The binder covered a helical face of an HPt domain-containing protein from Alphaproteobacteria, a surface that mixes aliphatic side chains with histidines and charged groups. It was a 124-residue nanobody, numbered here sequentially along its chain rather than by an antibody scheme. All structures and binding effects described were computed, and none was measured.

Target sequence: MISWRCREDSMMLELQDLVQRLEATGRQILETPTQLDLHRDLLQLIHQISVLARAPDLPLFLRSGAKDIETSAVRVARTLEAPASPDLAEIVREMQASLEALRSAIERGRA

Starting nanobody: QVQLVESGGGLVQPGGSLRLSCAASGFTINNAYMAWFRQAPGKEREGVSWLFAKFDISTYVDSVKDRFTISRHNANNTVYLQMNMLKPEDTAIYYCAANEDLASLWDAENVKYWGQGTQVTVSS

Structure prediction before any mutation:
Amino acid sequence: MISWRCREDSMMLELQDLVQRLEATGRQILETPTQLDLHRDLLQLIHQISVLARAPDLPLFLRSGAKDIETSAVRVARTLEAPASPDLAEIVREMQASLEALRSAIERGRA
Amino acid sequence: QVQLVESGGGLVQPGGSLRLSCAASGFTINNAYMAWFRQAPGKEREGVSWLFAKFDISTYVDSVKDRFTISRHNANNTVYLQMNMLKPEDTAIYYCAANEDLASLWDAENVKYWGQGTQVTVSS
Repeated sequence: MISWRCREDSMMLELQDLVQRLEATGRQILETPTQLDLHRDLLQLIHQISVLARAPDLPLFLRSGAKDIETSAVRVARTLEAPASPDLAEIVREMQASLEALRSAIERGRA
Repeated sequence: QVQLVESGGGLVQPGGSLRLSCAASGFTINNAYMAWFRQAPGKEREGVSWLFAKFDISTYVDSVKDRFTISRHNANNTVYLQMNMLKPEDTAIYYCAANEDLASLWDAENVKYWGQGTQVTVSS
């Protein structure tokens, strides 16, 4: 029981870190959307959130939010595959909204 | 035992096309991280294209973007590189690469699994 709760607390901190990094990456994409480094960073973050969203120790109340930001980040990554998409800013802001919702859920779970 | 076997290389004229294949065994490509690298004479092996198969996301170095397409066919466990508008500077040995971790596929020195390579020569 103690190790289970310690693992849940650790996963919430890891998820909080991923949320912060995805938020920062989203802002950078809006500024300079054609950089290969940003695309690579986003793909690595998608990998990390994909693993965490399916971890058995992730608290259940965070799973839907984690999957939502995974879906949103994938949409951003696919939009970046095509040159000069007119929808990029809207899609990035949708990801940012999902990230804000998840951050609020994490904060409520930590209180 | 992971094995990657490339095929489809050859001699082609500038402006031509080739399709490389990488048959994978020992794992399924459905959710894998796959890449193509190339090594030109006297140069270091460099990444060309990457496939995050789980989400069907691909990325390319700028020099091949819009000319090369990475794809896959899950039923035969094979990854492809369609190379169009070939130029003499595309001449290289092309290698299929795989790893369990996407971060390890960005640079050749971190790649865990390599194929044997297939030669592509673009010459008039």

In the starting model, the nanobody's CDR2 lay across target L43, I46, V74 and A77. CDR1 reached target H47, and CDR3 met target R40, L43 and Q44. Each candidate was made from the best design so far and compared with it.

## Candidate 1: L102N

Binder L102, in CDR3, rested against target L43. Incorporating L102N was predicted to reduce affinity. The asparagine found no stable contact, and binder A103 lost its backbone hydrogen bond to target Q44, although binder F52 picked up L43. A shorter, polar side chain was probably a poor partner for that leucine.

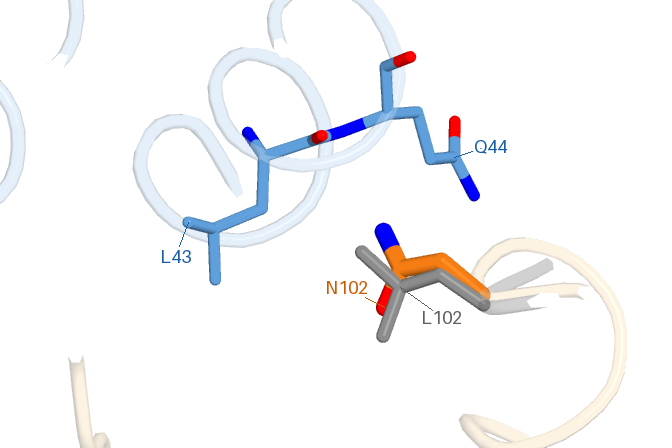
L102N beside target L43 and Q44, with the old side chain gray, the new one orange and target residues blue. Dashes in these pictures mark polar contacts in a single prediction; the text follows the consensus of the predictions, so the two can differ.

## Candidate 2: Y33H/I57Y

Binder Y33, in CDR1, packed against target H47 and hydrogen-bonded to it, while I57, in CDR2, covered target L43, V74 and A77. The computed binding call was much weaker than for the best design so far. No reliable pose emerged. Tyrosine may have been too bulky at 57, but its effect could not be separated from the histidine's.

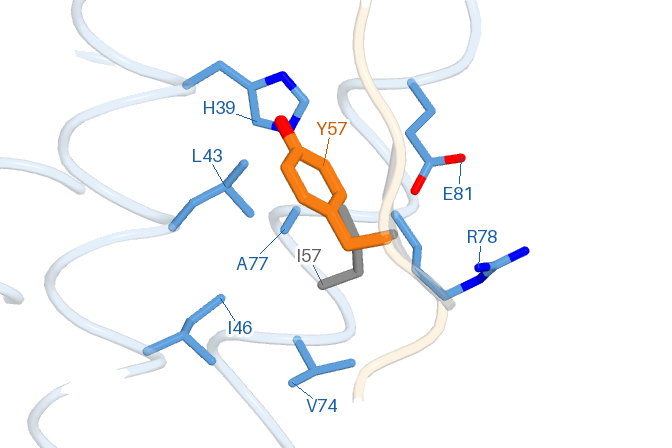
I57Y laid onto the earlier design's pose, near target L43, V74 and A77.

## Candidate 3: D56L/W106F

Binder D56, in CDR2, made a backbone hydrogen bond to target R78, and W106, in CDR3, lay against target R40 and L43. With these changes, predicted binding suffered. L56 only grazed target R78 and E81. F106 kept the tryptophan's partners and added target Q44, and binder V61 reached target L36, but the A103 bond to Q44 disappeared. Either the lost hydrogen bonds or the smaller ring could have been responsible.

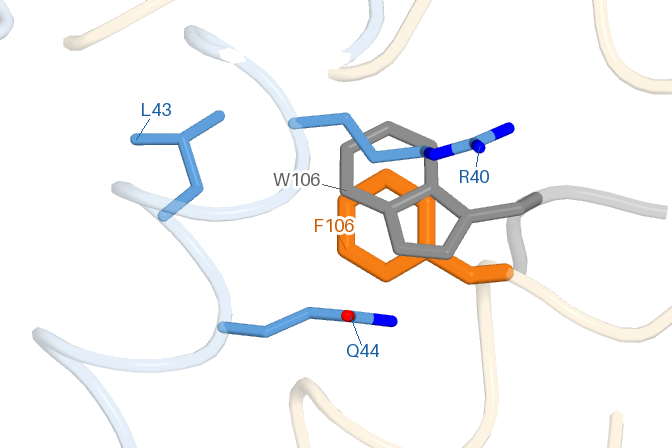
W106F with target R40, L43 and Q44.

## Candidate 4: Y33Q/D101Y

Binder Y33 sat on target H47, while D101, in CDR3, only brushed target Q44 and H47. Predicted affinity went down sharply, and the variant could not be placed with confidence. Removing one ring and adding another may have disrupted the fit around H47, though neither change was tested alone.

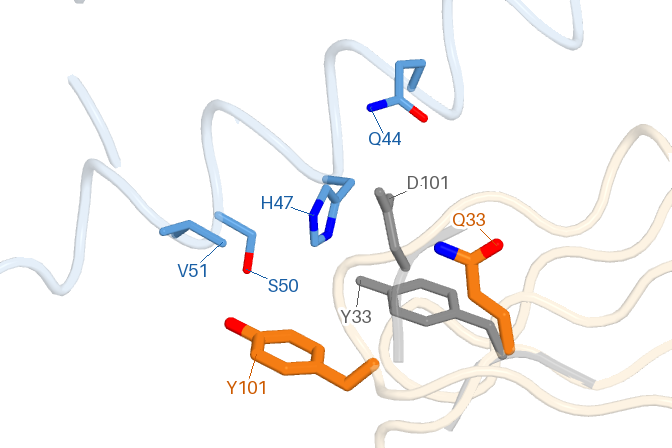
D101Y and Y33Q laid onto the earlier design's pose, near target Q44, H47, S50 and V51.

## Candidate 5: S58K/T59R

In CDR2, binder S58 skimmed target H39 and E81, while T59 hydrogen-bonded to H39 and packed against target L43. The modelled binding outlook was likely negative. K58 gained a backbone hydrogen bond to E81, and R59 lay against H39 without the threonine's hydrogen bond or L43 contact. Those losses may have outweighed the gain, and arginine may have been unwelcome near target R40.

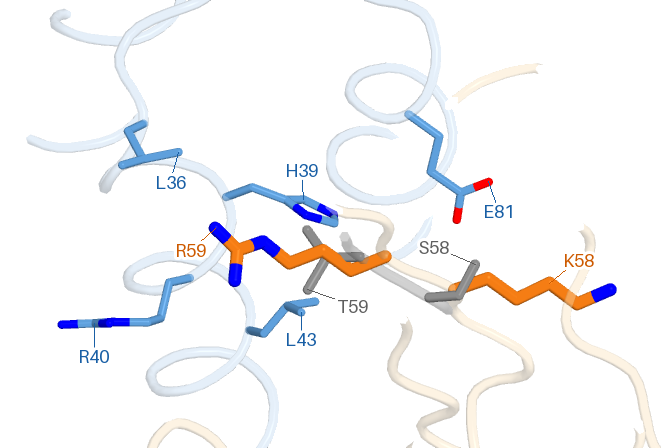
T59R and S58K among target L36, H39, R40, L43 and E81.

## Candidate 6: F55L

Binder F55, in CDR2, spanned target I46, S50, E70 and V74. F55L was expected to weaken binding greatly, and it yielded no trustworthy pose. Because leucine is also hydrophobic, this lone change suggested that the site needed the breadth and flat shape of the ring.

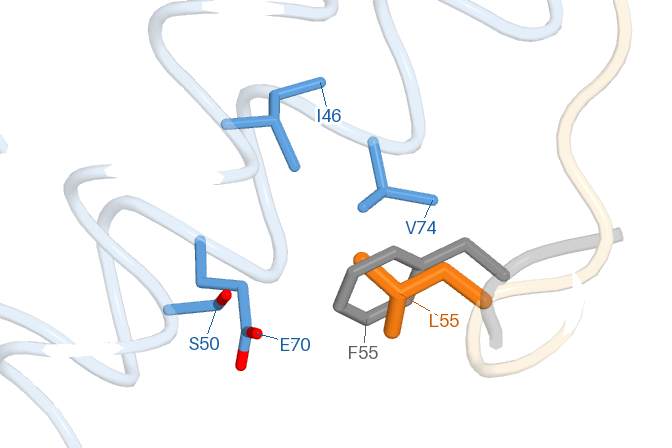
F55L with target I46, S50, E70 and V74.

## Candidate 7: I57V

Binder I57 nestled among target L43, V74 and A77. Incorporating I57V was predicted to lower affinity. Valine held on to L43 and A77 but no longer reached V74, so being one carbon shorter probably left this nonpolar patch underfilled.

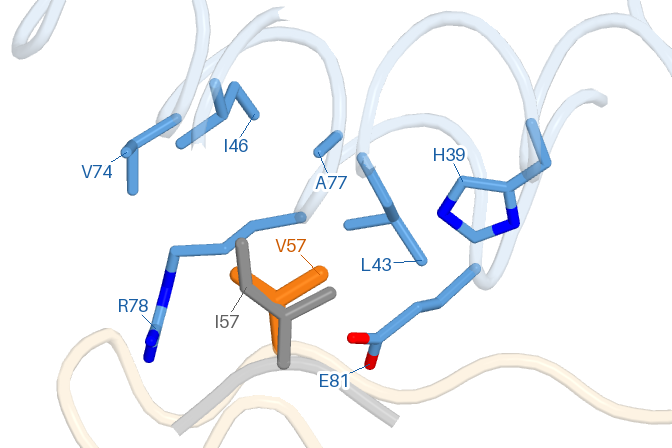
I57V among target residues including L43, V74 and A77.

## Candidate 8: S58R/T59A

Binder S58 lay at the fringe of target H39 and E81, and T59 engaged target H39 and L43. The computed binding call was about unchanged. R58 packed against E81, forming a salt bridge and a backbone hydrogen bond, while A59 kept only packing against H39. Binder W50 and V61 reached target L36, and F52 left target I46. The new charge pair may have offset the threonine's lost contacts. Neither change was carried forward.

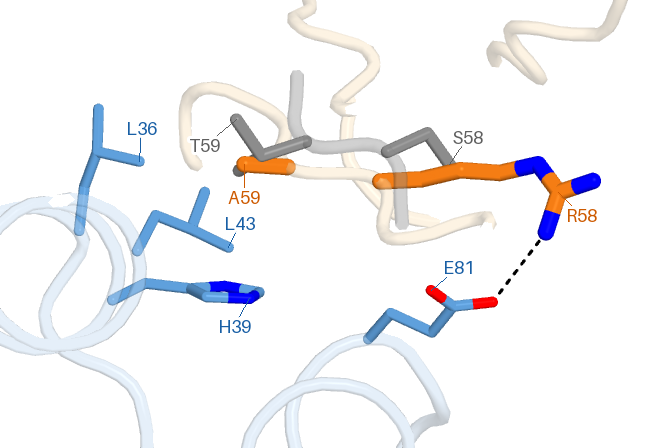
T59A and S58R with target L36, H39, L43 and E81.

## Candidate 9: F52M

Binder F52, in CDR2, leaned on target I46 and H47. With methionine there, predicted binding was essentially unaffected. M52 kept H47 and traded I46 for target L43, suggesting that a flexible nonpolar chain could stand in for this ring. The phenylalanine stayed.

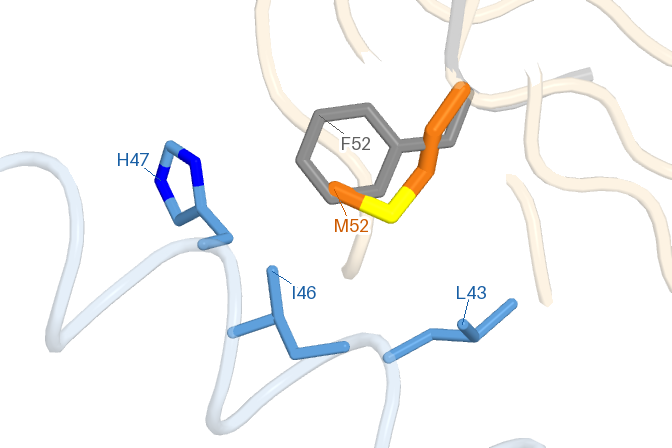
F52M with target L43, I46 and H47.

## Candidate 10: I57L/L102I

Binder I57 covered target L43, V74 and A77, and L102 also touched L43. Predicted affinity for this variant went up. L57 kept the isoleucine's partners and extended to target R78, while I102 shifted to target Q44 and the A103 backbone bond to Q44 was lost. Both changes moved a branch point without altering size, so a better shape match was the likely reason, though neither could be credited alone. This became the best design so far.

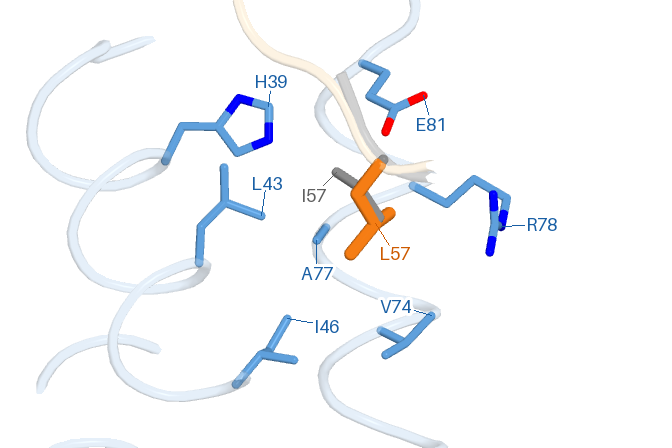
I57L among target residues including L43, V74, A77 and R78.

## Candidate 11: F55I/I102L

Binder F55 now made a backbone hydrogen bond to target R78 besides covering I46, S50, E70 and V74, and I102 touched target Q44. The modelled outlook was strongly negative, with no dependable pose. Since L102 had been compatible with the starting pose and F55L had not, losing the ring was the likelier cause.

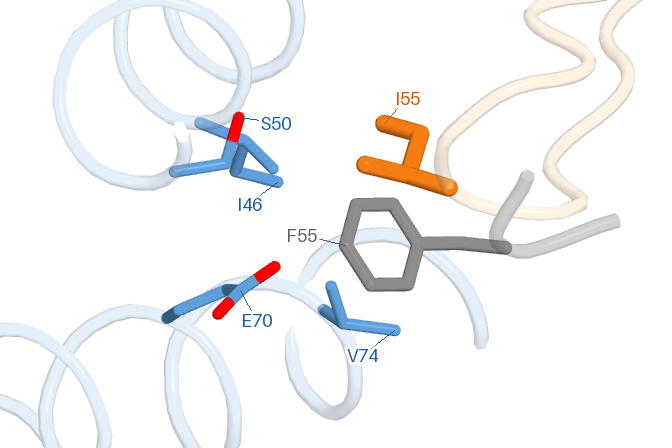
F55I with target I46, S50, E70 and V74.

## Candidate 12: Y33D/L57F

Binder Y33 packed against and hydrogen-bonded to target H47, and L57 lay on target L43, V74, A77 and R78. The pair was expected to weaken binding severely, and its placement was uncertain. As in candidate 2, a polar replacement at 33 came with an aromatic ring at 57, so lost packing and crowding both remained plausible.

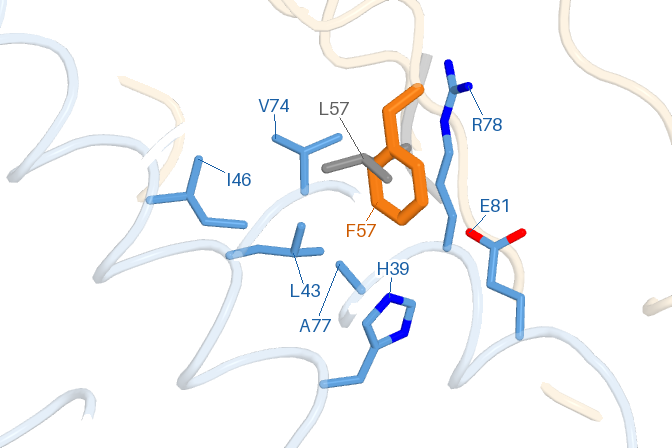
L57F among target residues including L43, V74, A77 and R78.

## Candidate 13: L57V

Binder L57 stretched from target L43 and A77 to V74 and R78. Incorporating L57V was predicted to reduce affinity greatly. Valine retained only L43 and A77. Together with candidate 7, this suggested that the position needed enough length to reach V74.

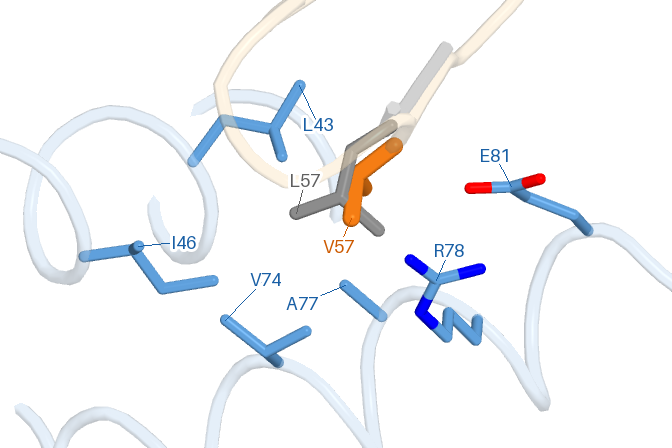
L57V among target residues including L43, V74, A77 and R78.

## Candidate 14: Y33F

Binder Y33 met target H47 through both packing and a hydrogen bond. The computed binding call for Y33F was an improvement. F33 kept the packing without the bond, so the ring appeared to be the useful part, and the hydroxyl may not have repaid the cost of shedding its water. Y33F joined I57L/L102I in the best design so far.

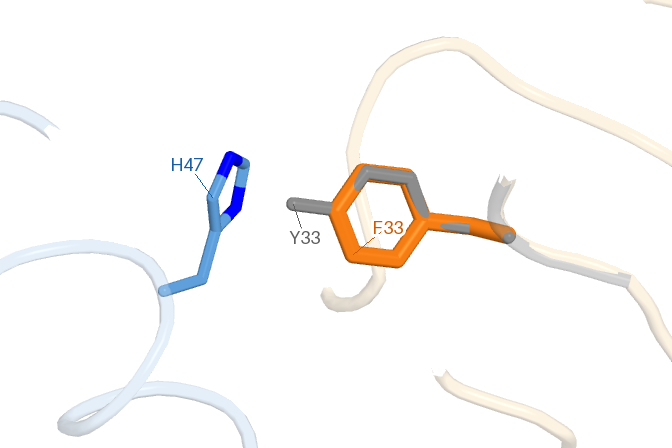
Y33F beside target H47.

## Candidate 15: S104G/L105S

Binder S104 and L105, in CDR3, had no lasting contact with the target. With both replaced, predicted binding suffered badly. The new residues made no lasting contact either, but others shifted. Binder T59 lost target L36 and its hydrogen bond to H39 while gaining R40, I102 moved from target L43 to V51, and F33 gained L43. The original pair may have supported the loop's shape, which a flexible glycine and a small serine could have loosened.

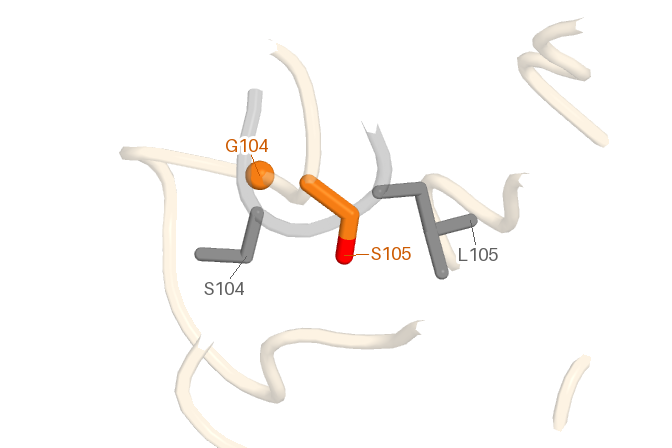
S104G and L105S, with no target residue close enough to be drawn.

## Candidate 16: E100R/L105S

In CDR3, binder E100 scarcely reached target H47, and L105 had no steady partner on the target. Predicted affinity went down steeply. R100 only grazed target H47 and V51, and S105 grazed Q44. Binder T59, I102 and A103 lost packing against target L36, L43 and Q44 respectively, despite new contacts from F33 and F52. The recurrence of L105S hinted at a structural role for the leucine, but the charge reversal could also have contributed.

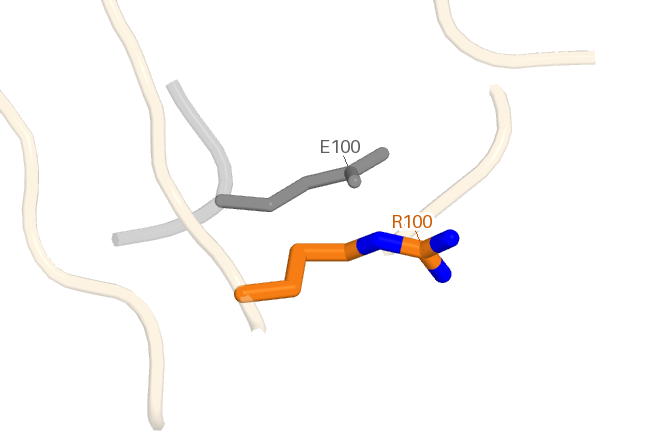
E100R, with no target residue close enough to be drawn.

## Candidate 17: A103P

Binder A103, in CDR3, sat against target Q44. The modelled outlook for A103P was strongly negative. Proline kept that contact, and only binder T59's packing against target L43 was lost, which hardly explained so large a drop. Proline's restricted backbone may have strained the loop.

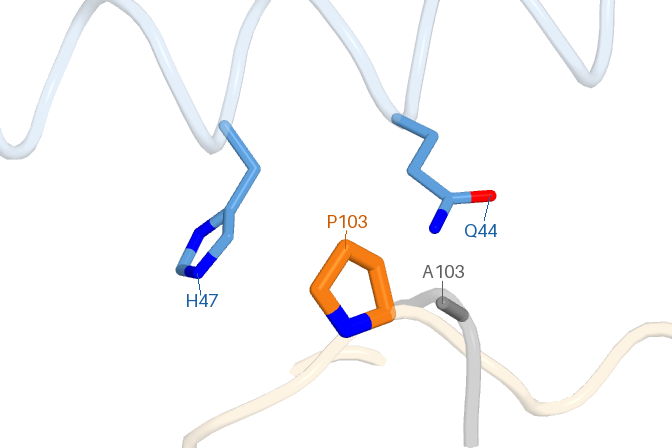
A103P with target Q44 and H47.

## Candidate 18: W50Q

Binder W50, in CDR2, packed against target R40. W50Q was expected to weaken binding markedly. Glutamine only brushed target L43, and binder T59 lost its H39 hydrogen bond and its packing against target L36 and L43, although L57 gained target E81. The indole probably both offered a broad face to the arginine and braced T59.

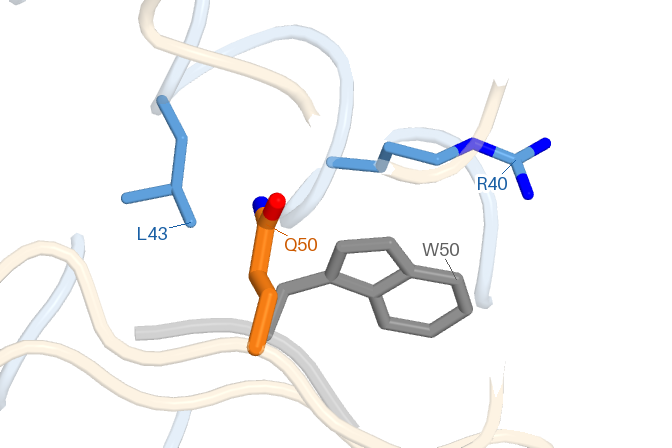
W50Q with target R40 and L43.

## Candidate 19: F55I/D101E

Binder F55 covered target I46, S50, E70 and V74 and bonded to R78 through its backbone, while D101 lightly touched target H47. Incorporating both changes was predicted to reduce affinity drastically, and no convincing pose was found. D101E was not tested alone, but the result matched the other losses of the F55 ring.

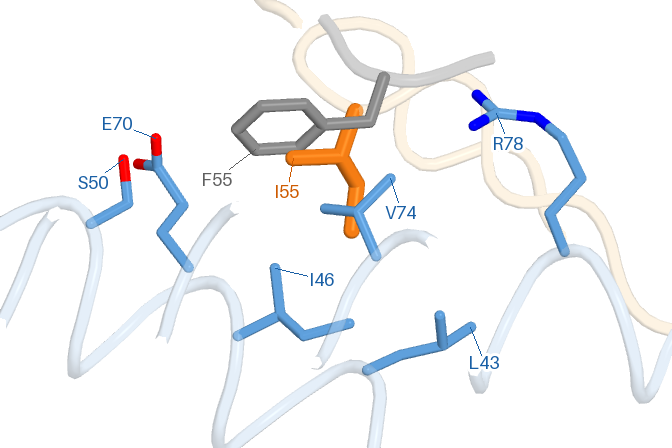
F55I laid onto the earlier design's pose, near target residues including I46, S50, E70 and V74.

## The final design and what the target wants

The best design overall was candidate 14, carrying Y33F/I57L/L102I. It was predicted to bind far better than the starting nanobody, with a confidently modelled interface.

Final nanobody: QVQLVESGGGLVQPGGSLRLSCAASGFTINNAFMAWFRQAPGKEREGVSWLFAKFDLSTYVDSVKDRFTISRHNANNTVYLQMNMLKPEDTAIYYCAANEDIASLWDAENVKYWGQGTQVTVSS

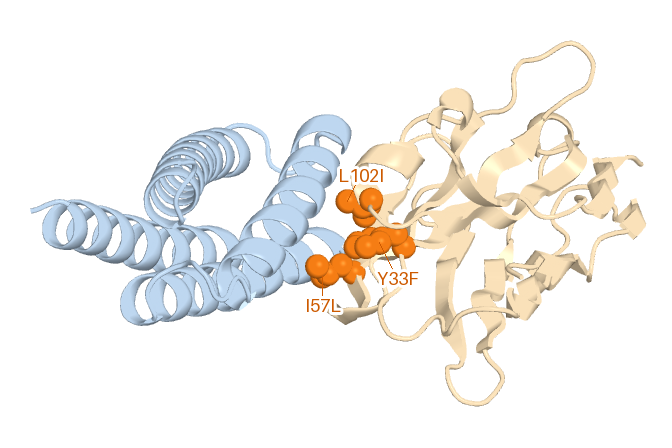
The final complex, with the target pale blue, the binder pale orange and side chains that differ from the start as orange spheres.

The predictions favored closely fitted nonpolar side chains on this helical face. Binder position 55 needed its aromatic ring over target I46, S50, E70 and V74. Position 57 did best with leucine across target L43, V74, A77 and R78, in company with isoleucine at binder 102 against target L43 and Q44. Phenylalanine was preferred to tyrosine at binder 33, facing target H47, and tryptophan to glutamine at binder 50, facing target R40. Binder T59, hydrogen-bonded to target H39, and W106, against target R40 and L43, looked worth keeping, although neither was changed alone. There was some latitude for methionine at binder 52, and for arginine at 58 alongside alanine at 59, without a predicted gain.

On the binder, the predictions argued against leucine or isoleucine at 55, valine at 57, asparagine at 102 and proline at 103. Aromatics at 57, polar replacements at 33 and serine at 105 also fared poorly, though only in combinations. The CDR3 results favored leaving the loop's shape intact, even at residues that did not touch the target.